# Designing a nanobody against ribosomal protein uL23

The target was large ribosomal subunit protein uL23 from a Chloroflexota bacterium.

Target sequence: MSRSAAEVILGPVISEKSYAQSQLRKYTFRVAPDASKPEIARAIEEHYEAQGVKVESVNTLHVRGKDKRLGMRGAPGRTKNWKKAVVTLAEGQNLPDLFGSL

Starting nanobody, numbered sequentially along the chain: QVQLVESGGGLVQAEGSLRLSCLVSGDVPGVLEAGWYRQAPGKQREFVARISILDDTEYADSVRGRFTISKDNSKKTLYLQMGSLQPEDTAVYYCRLKKIREYWGQGTQVTVSS

Modelled complex:
């Protein structure tokens, strides 16, 4: 039983590096820490099924959470660890932008 | 160049609702994320809501459950549905688009009377 794409892909990582990589068909996302590479690939392909998007590869790395005070009365704590995924699309493909443009 | 035109603000009584719109015009390729921010008098601009290219959404804790961000691709319009409004929500609301650089609208005033 798979979970929805929204539960797997949590949002884009937007930086100078990730934006530059998007010009090479590489898209960087924050993903659920327990998401597997096949799960990430499937989530992207399902979301863009109408456009026929095919994922060539997925590379992941863990990003350690940061120390911070939690809540207004917070004891010291740590933000949750998260996982970064770089999704490479098959040749000739790009993801549409937020409003559907290519 | 990109232009953002906000509308839908105004005066509303507490517990009321408003829907803000942000019409996006001009050459807009490559937008990865869009959102709403607000600034109350004497305060710093704060995050309200955002939506990304995979349609995932994020909300500030103060508005979660009351506000909903959405978009209409065909109209190139970003929306913020605001419900259960309180006087503390009084602010100028701004829409924002982001790719490698960001673009802001001029803002629309929302005033919630008690």

All structures were computer models, and all effects on binding were predicted by scoring those models rather than measured.

1. The first variant was Gly30→Trp/Lys99→Ala. In CDR1, the backbone of Gly30 had hydrogen-bonded to target Asp97, while Lys99 in CDR3 only grazed target Ile14. The pair was predicted to strengthen binding and became the best design so far. Trp30 lay against target Ile14, Ser18, Tyr19 and Ser22, hydrogen-bonding to the last, and binder Val31 took over the bond to Asp97. Ala99 stayed peripheral. The added aromatic surface may have helped, but the two substitutions could not be separated.

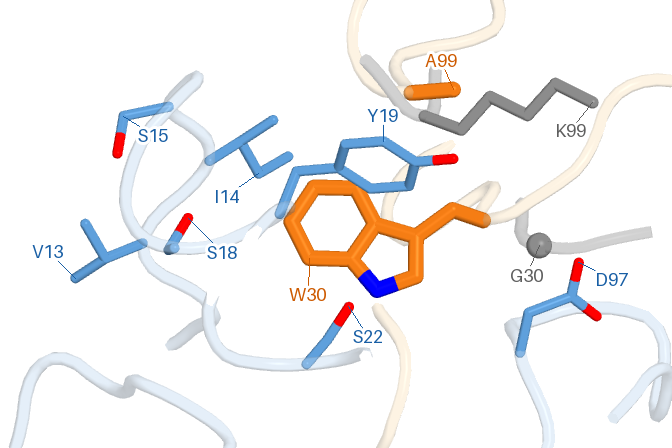
Gly30→Trp/Lys99→Ala near target Ile14, Tyr19, Ser22 and Asp97, with old side chains gray, new ones orange and target residues blue. Dashes in these pictures mark polar contacts in a single prediction; the description keeps to bonds found in a majority of the models.

2. Pro29→Arg changed a CDR1 residue with no steady target contact. It was predicted to be tolerated, with no real gain, and was not kept. Arg29 only brushed target Asp97, apparently too loosely for the opposite charges to matter.

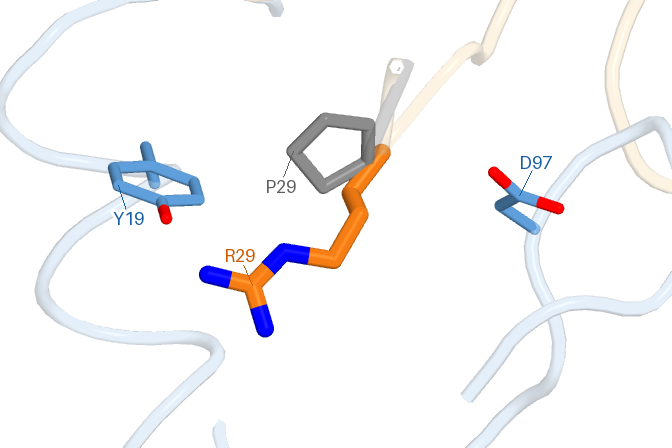
Pro29→Arg, with target Tyr19 and Asp97.

3. Asp56→Ser replaced a CDR2 residue resting on target Ala6. The modelled interface improved, and the substitution was carried forward. Ser56 still touched Ala6, but also met target Leu10 and hydrogen-bonded to its backbone. A small neutral hydroxyl probably suited this spot because it could donate a hydrogen bond without bringing charge against nonpolar side chains.

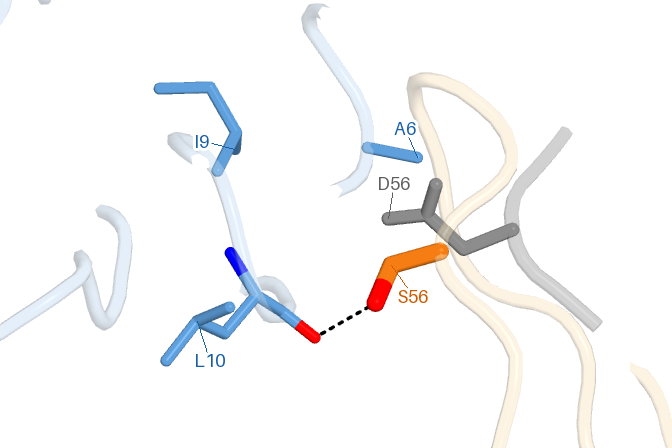
Asp56→Ser, with target Ala6, Ile9 and Leu10.

4. In Glu33→Asn/Ile53→Arg, the old CDR1 glutamate had touched target Pro12 and Ile14, and the CDR2 isoleucine target Pro12, Phe29 and Asp97. The variant was far inferior by the score and was dropped. It could not be placed reliably on the target, so no new contacts could be read. A charge in a largely nonpolar site was a plausible cause, though shortening residue 33 may also have mattered.

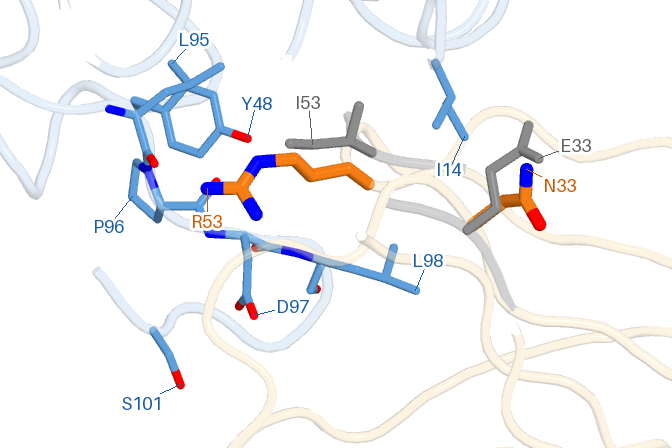
Glu33→Asn/Ile53→Arg laid onto the earlier design's pose, with target Ile14, Tyr48, Asp97 and Leu98.

5. Leu32→Trp/Ile53→Met altered a CDR1 leucine lying on target Pro12 and Ile14, along with the isoleucine beside target Pro12, Phe29 and Asp97. Binding was predicted to weaken, and neither substitution was kept. Trp32 additionally reached target Tyr19. Met53 met target Phe29 and Leu95 and made a backbone hydrogen bond to Tyr48, but left Pro12 and Asp97. Binder Val31 and Lys71 lost contact with target Phe99, suggesting that the reshaped side chains disturbed the fit nearby.

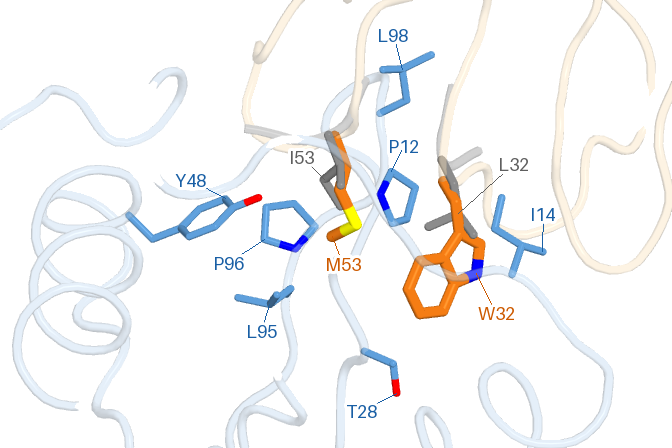
Leu32→Trp/Ile53→Met, with target Pro12, Ile14, Tyr48 and Leu95.

6. Leu32→Phe/Leu54→Lys changed the leucine on target Pro12 and Ile14 and a CDR2 leucine nestled among target Ile9, Phe29, Ile44, His47 and Tyr48. The modelled interface deteriorated sharply, and the variant was discarded. The binder shifted, moving Phe32 over to target His47, Tyr48 and Pro96 and leaving Lys54 without a steady partner. The cost of burying a charge in the leucine's hydrophobic pocket could explain the shift, although Phe32 may have contributed.

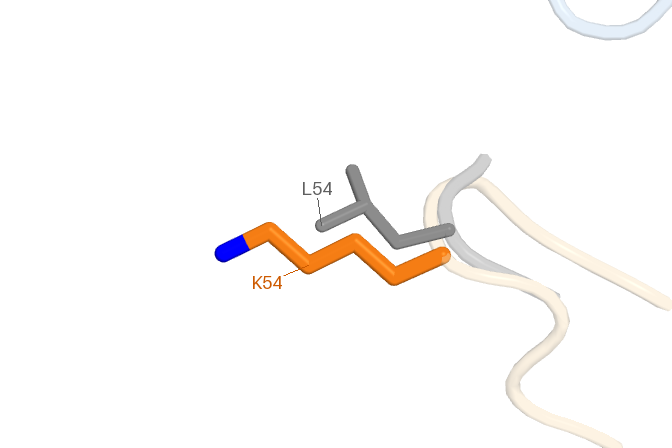
Leu54→Lys, with the old binder laid onto the new pose and no target residue close enough to be drawn.

7. Ser56→Lys/Ile100→Phe replaced the serine that touched target Ala6 and bonded to Leu10, and a CDR3 isoleucine against target Tyr19. This was predicted to be damaging and was set aside. Lys56 touched both old partners but hydrogen-bonded to the backbone of Ala6 instead. Phe100 added target Glu16, and binder Glu58 formed a salt bridge with target Arg30. Losing the Leu10 bond may have outweighed these gains.

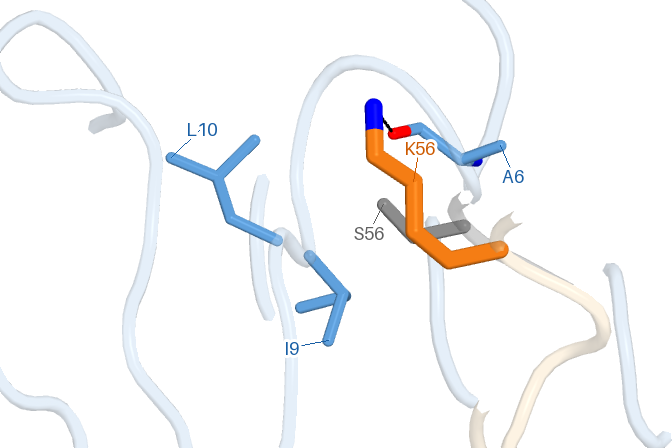
Ser56→Lys, with target Ala6, Ile9 and Leu10.

8. Ser52→Pro changed a CDR2 residue in only light contact with target Leu10, Gly11, Pro12 and Leu98. Predicted binding weakened greatly, so serine stayed. Pro52 merely skimmed Leu98, while binder Glu33 lost target Pro12 and Ile14, and binder Ile53 lost target Phe29. Proline restricts the backbone and lacks an amide hydrogen, so it probably distorted the loop.

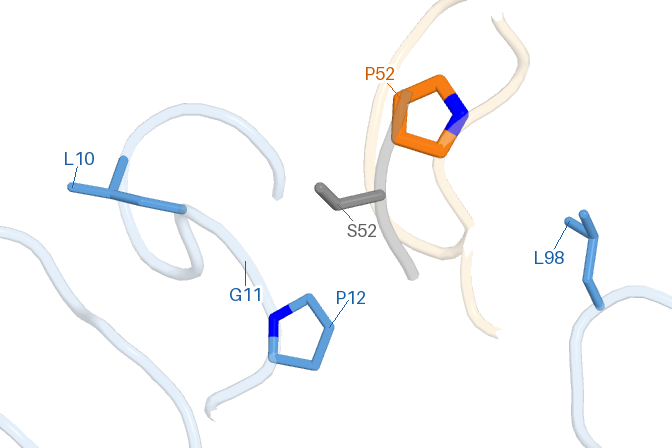
Ser52→Pro, with target Leu10, Gly11, Pro12 and Leu98.

9. Leu32→Lys was a single substitution at the residue covering target Pro12 and Ile14. The modelled interface deteriorated markedly, and leucine was retained. Lys32 reached the same two partners, while binder Trp30 moved from target Tyr27 and Asp97 toward Ile14, Ser18 and Ser22. Keeping contacts was not enough, presumably because this nonpolar patch could not compensate a charged amine for lost water.

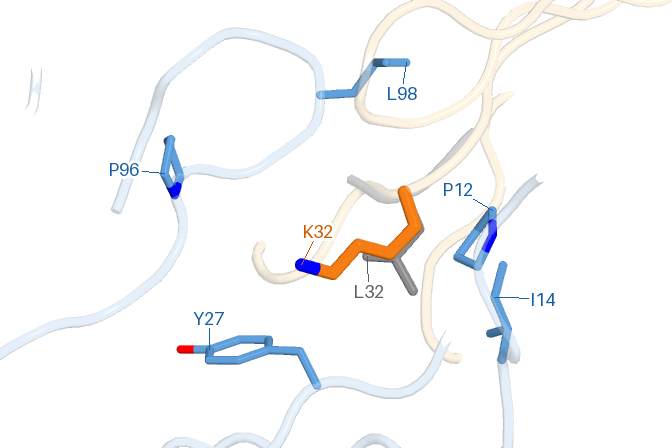
Leu32→Lys, with target Pro12, Ile14, Tyr27 and Leu98.

10. Ala99→Arg enlarged a CDR3 residue that hardly reached target Ile14. The variant was inferior by the score and went no further. Arg99 made no closer contact, while binder Trp30 lost target Asp97 and binder Glu33 lost target Pro12 and Ile14. The long side chain may have acted indirectly, by unsettling CDR1.

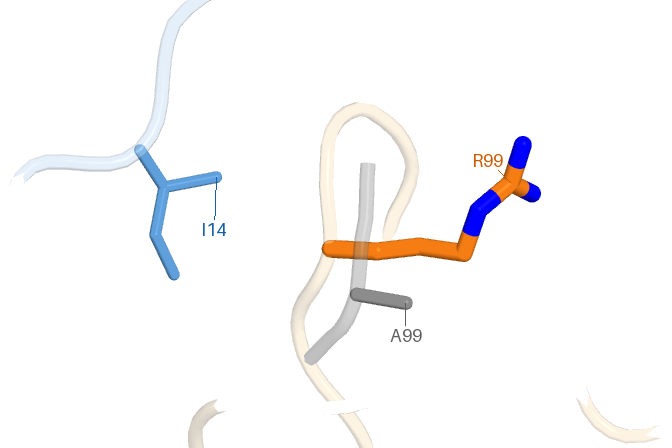
Ala99→Arg, with target Ile14.

11. Ile53→Val/Ala99→Met shortened the isoleucine on target Pro12, Phe29 and Asp97 and lengthened the alanine near target Ile14. The combination was predicted to be severely damaging and was dropped. Val53 touched Pro12 and target Leu98 but no longer Phe29 or Asp97. Met99 stayed peripheral, and binder Glu33 again lost its contacts. An underfilled site at 53 and crowding from 99 were both plausible causes.

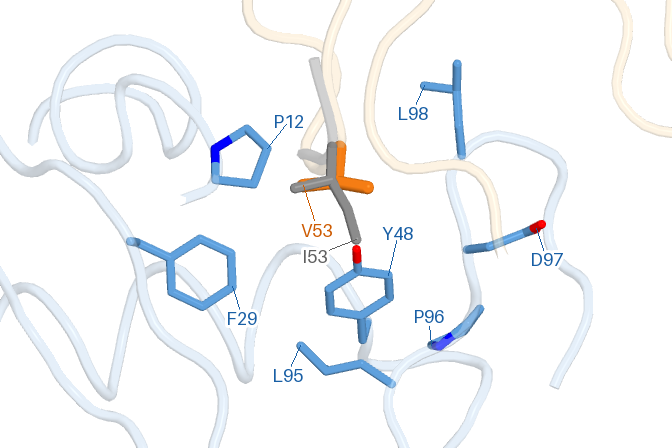
Ile53→Val, with target Pro12, Phe29, Asp97 and Leu98.

12. Leu54→Lys/Ser56→Glu put charges in place of the leucine in the target's Ile9/Phe29/Tyr48 pocket and the serine bonded to target Leu10. This was predicted to weaken binding greatly and was not adopted. No dependable binding arrangement emerged. Both variants carrying Lys54 had thus fared very poorly, consistent with a pocket that disfavors charge, though each had a second substitution.

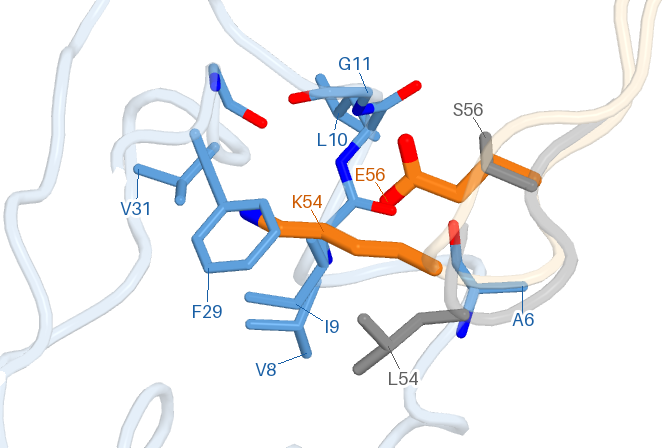
Leu54→Lys/Ser56→Glu laid onto the earlier design's pose, with target Ala6, Ile9, Leu10 and Phe29.

13. Glu33→Gln removed the charge from a CDR1 residue touching target Pro12 and Ile14. The variant was superior by the score and became the best design so far. Gln33 kept the same partners, so new contacts did not explain the gain. A neutral amide of similar length was probably easier to accommodate against nonpolar residues.

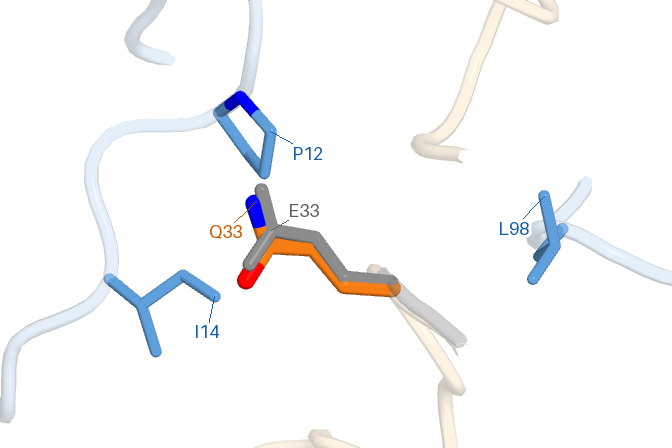
Glu33→Gln, with target Pro12, Ile14 and Leu98.

14. Ile53→Leu/Leu54→Ile exchanged two isomers. Ile53 had touched target Pro12 and Asp97, and Leu54 target Ile9, Phe29, Ile44, His47 and Tyr48. The modelled interface deteriorated, and the swap was not kept. Leu53 added Phe29, Ile54 traded Ile44 for target Ala5, and binder Ser56 lost its packing against target Leu10. With hydrophobicity nearly unchanged, side-chain branching seemed to matter.

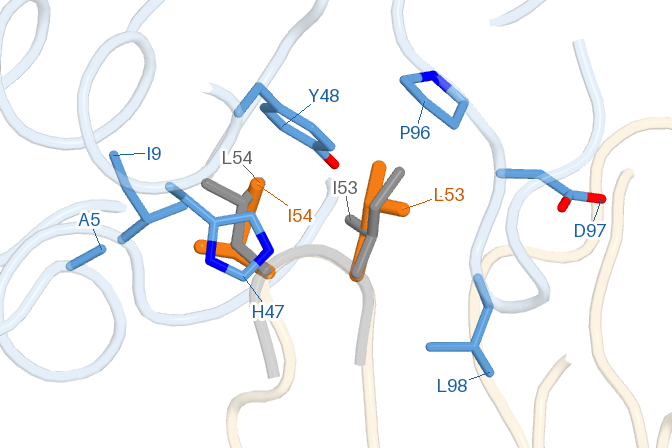
Ile53→Leu/Leu54→Ile, with target Ala5, Ile9, His47, Tyr48 and Asp97.

15. In Trp30→Met/Ser52→Tyr, the tryptophan had by now settled against target Tyr27 and Asp97, and the serine lightly touched target Gly11, Pro12 and Leu98. The pair was predicted to be advantageous and was carried forward. Met30 lay against target Leu95 and Asp97, and Tyr52 covered Gly11 and Pro12, although binder Gln33 lost Pro12 and binder Leu54 lost target Ile44. An aromatic ring fits well over glycine and proline, which may have helped, but Met30 could share the credit.

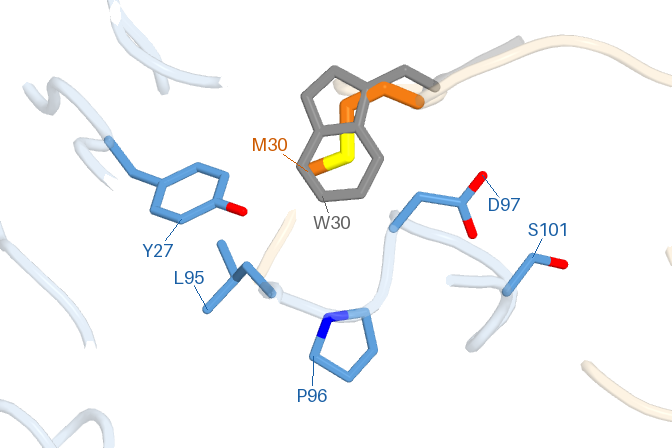
Trp30→Met, with target Tyr27, Leu95 and Asp97.

16. Gln33→Ala/Ser56→Val replaced the glutamine on target Ile14 and the serine that touched target Ala6 and bonded to Leu10. Predicted binding weakened, and both old residues stayed. Ala33 only grazed target Leu98, and Val56 kept Ala6 alone. Alanine was probably too short to reach Ile14, and valine had no hydroxyl for the Leu10 backbone.

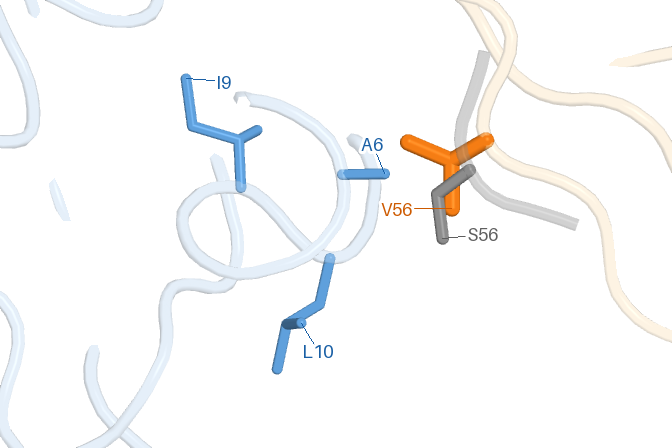
Ser56→Val, with target Ala6, Ile9 and Leu10.

17. Glu58→Ala removed a CDR2 side chain that formed a salt bridge with target Arg30. The score was essentially unchanged, and the best design so far stood. Ala58 had no steady contact, which suggested that the bridge contributed little, as is common for ion pairs exposed to water.

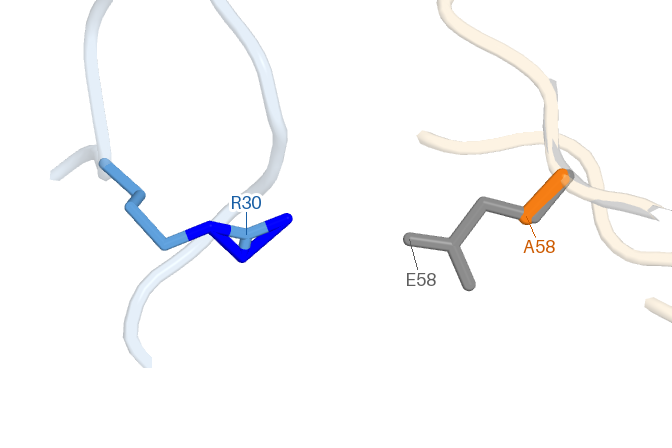
Glu58→Ala, with target Arg30.

18. Tyr52→Asn replaced the ring lying over target Gly11 and Pro12. The variant was far inferior by the score, and tyrosine was kept. Asn52 touched only Pro12, binder Ser56 lost its contact and hydrogen bond with target Leu10, and binder Val31 lost target Phe99. This single substitution suggested that the ring both covered the target strand and steadied neighboring contacts.

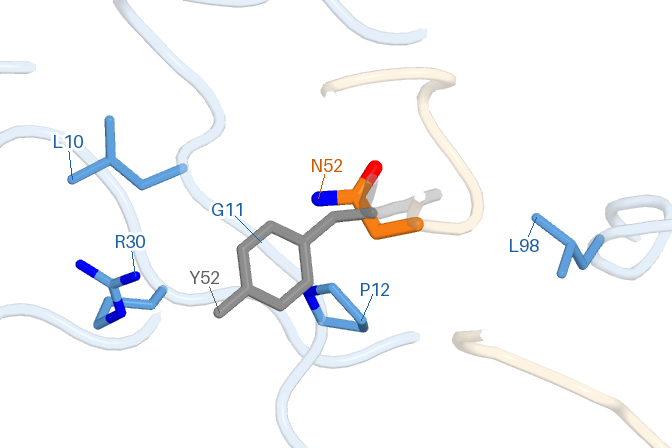
Tyr52→Asn, with target Leu10, Gly11, Pro12 and Leu98.

The best design overall was variant 15, which carried Gly30→Met/Glu33→Gln/Ser52→Tyr/Asp56→Ser/Lys99→Ala. It was far superior to the start by the score, and its interface was modelled with confidence.

Final sequence: QVQLVESGGGLVQAEGSLRLSCLVSGDVPMVLQAGWYRQAPGKQREFVARIYILDSTEYADSVRGRFTISKDNSKKTLYLQMGSLQPEDTAVYYCRLKAIREYWGQGTQVTVSS

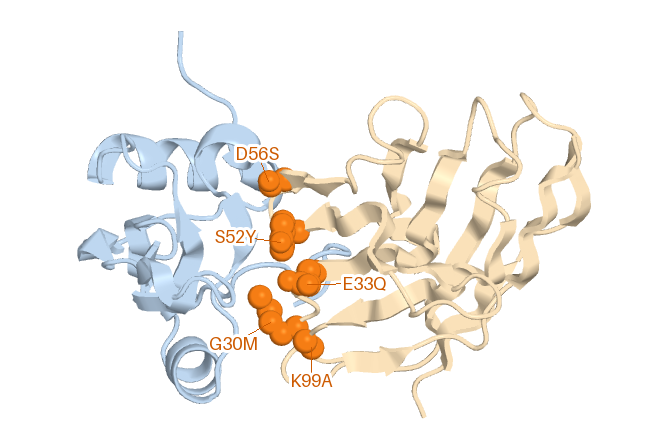
The whole final complex, with the target pale blue, the binder pale orange and side chains that differ from the start as orange spheres.

The predictions favored a largely uncharged, closely fitted surface built from CDR1 and CDR2. Binder Leu54 filled the pocket of target Ala5, Ile9, Phe29, His47 and Tyr48, with Ile53 alongside on target Pro12 and Asp97. Target Gly11, Pro12 and Ile14 were best covered by aromatic Tyr52, aliphatic Leu32 and neutral Gln33, and the Leu10 backbone by the small hydroxyl of Ser56. The target loop from Leu95 to Phe99 was held by binder Met30, Val31 and framework residues including Lys71, partly through backbone hydrogen bonds, though Val31 and the framework were never varied.

The predictions disfavored lysine at binder position 32, proline or asparagine at 52, and arginine in place of the small alanine at 99. On the less certain evidence of paired substitutions, they also disfavored charge or altered shape at 53 and 54, aromatic rings at 32, and replacing Ser56. Adding a charge at 29 or removing one at 58 made little predicted difference.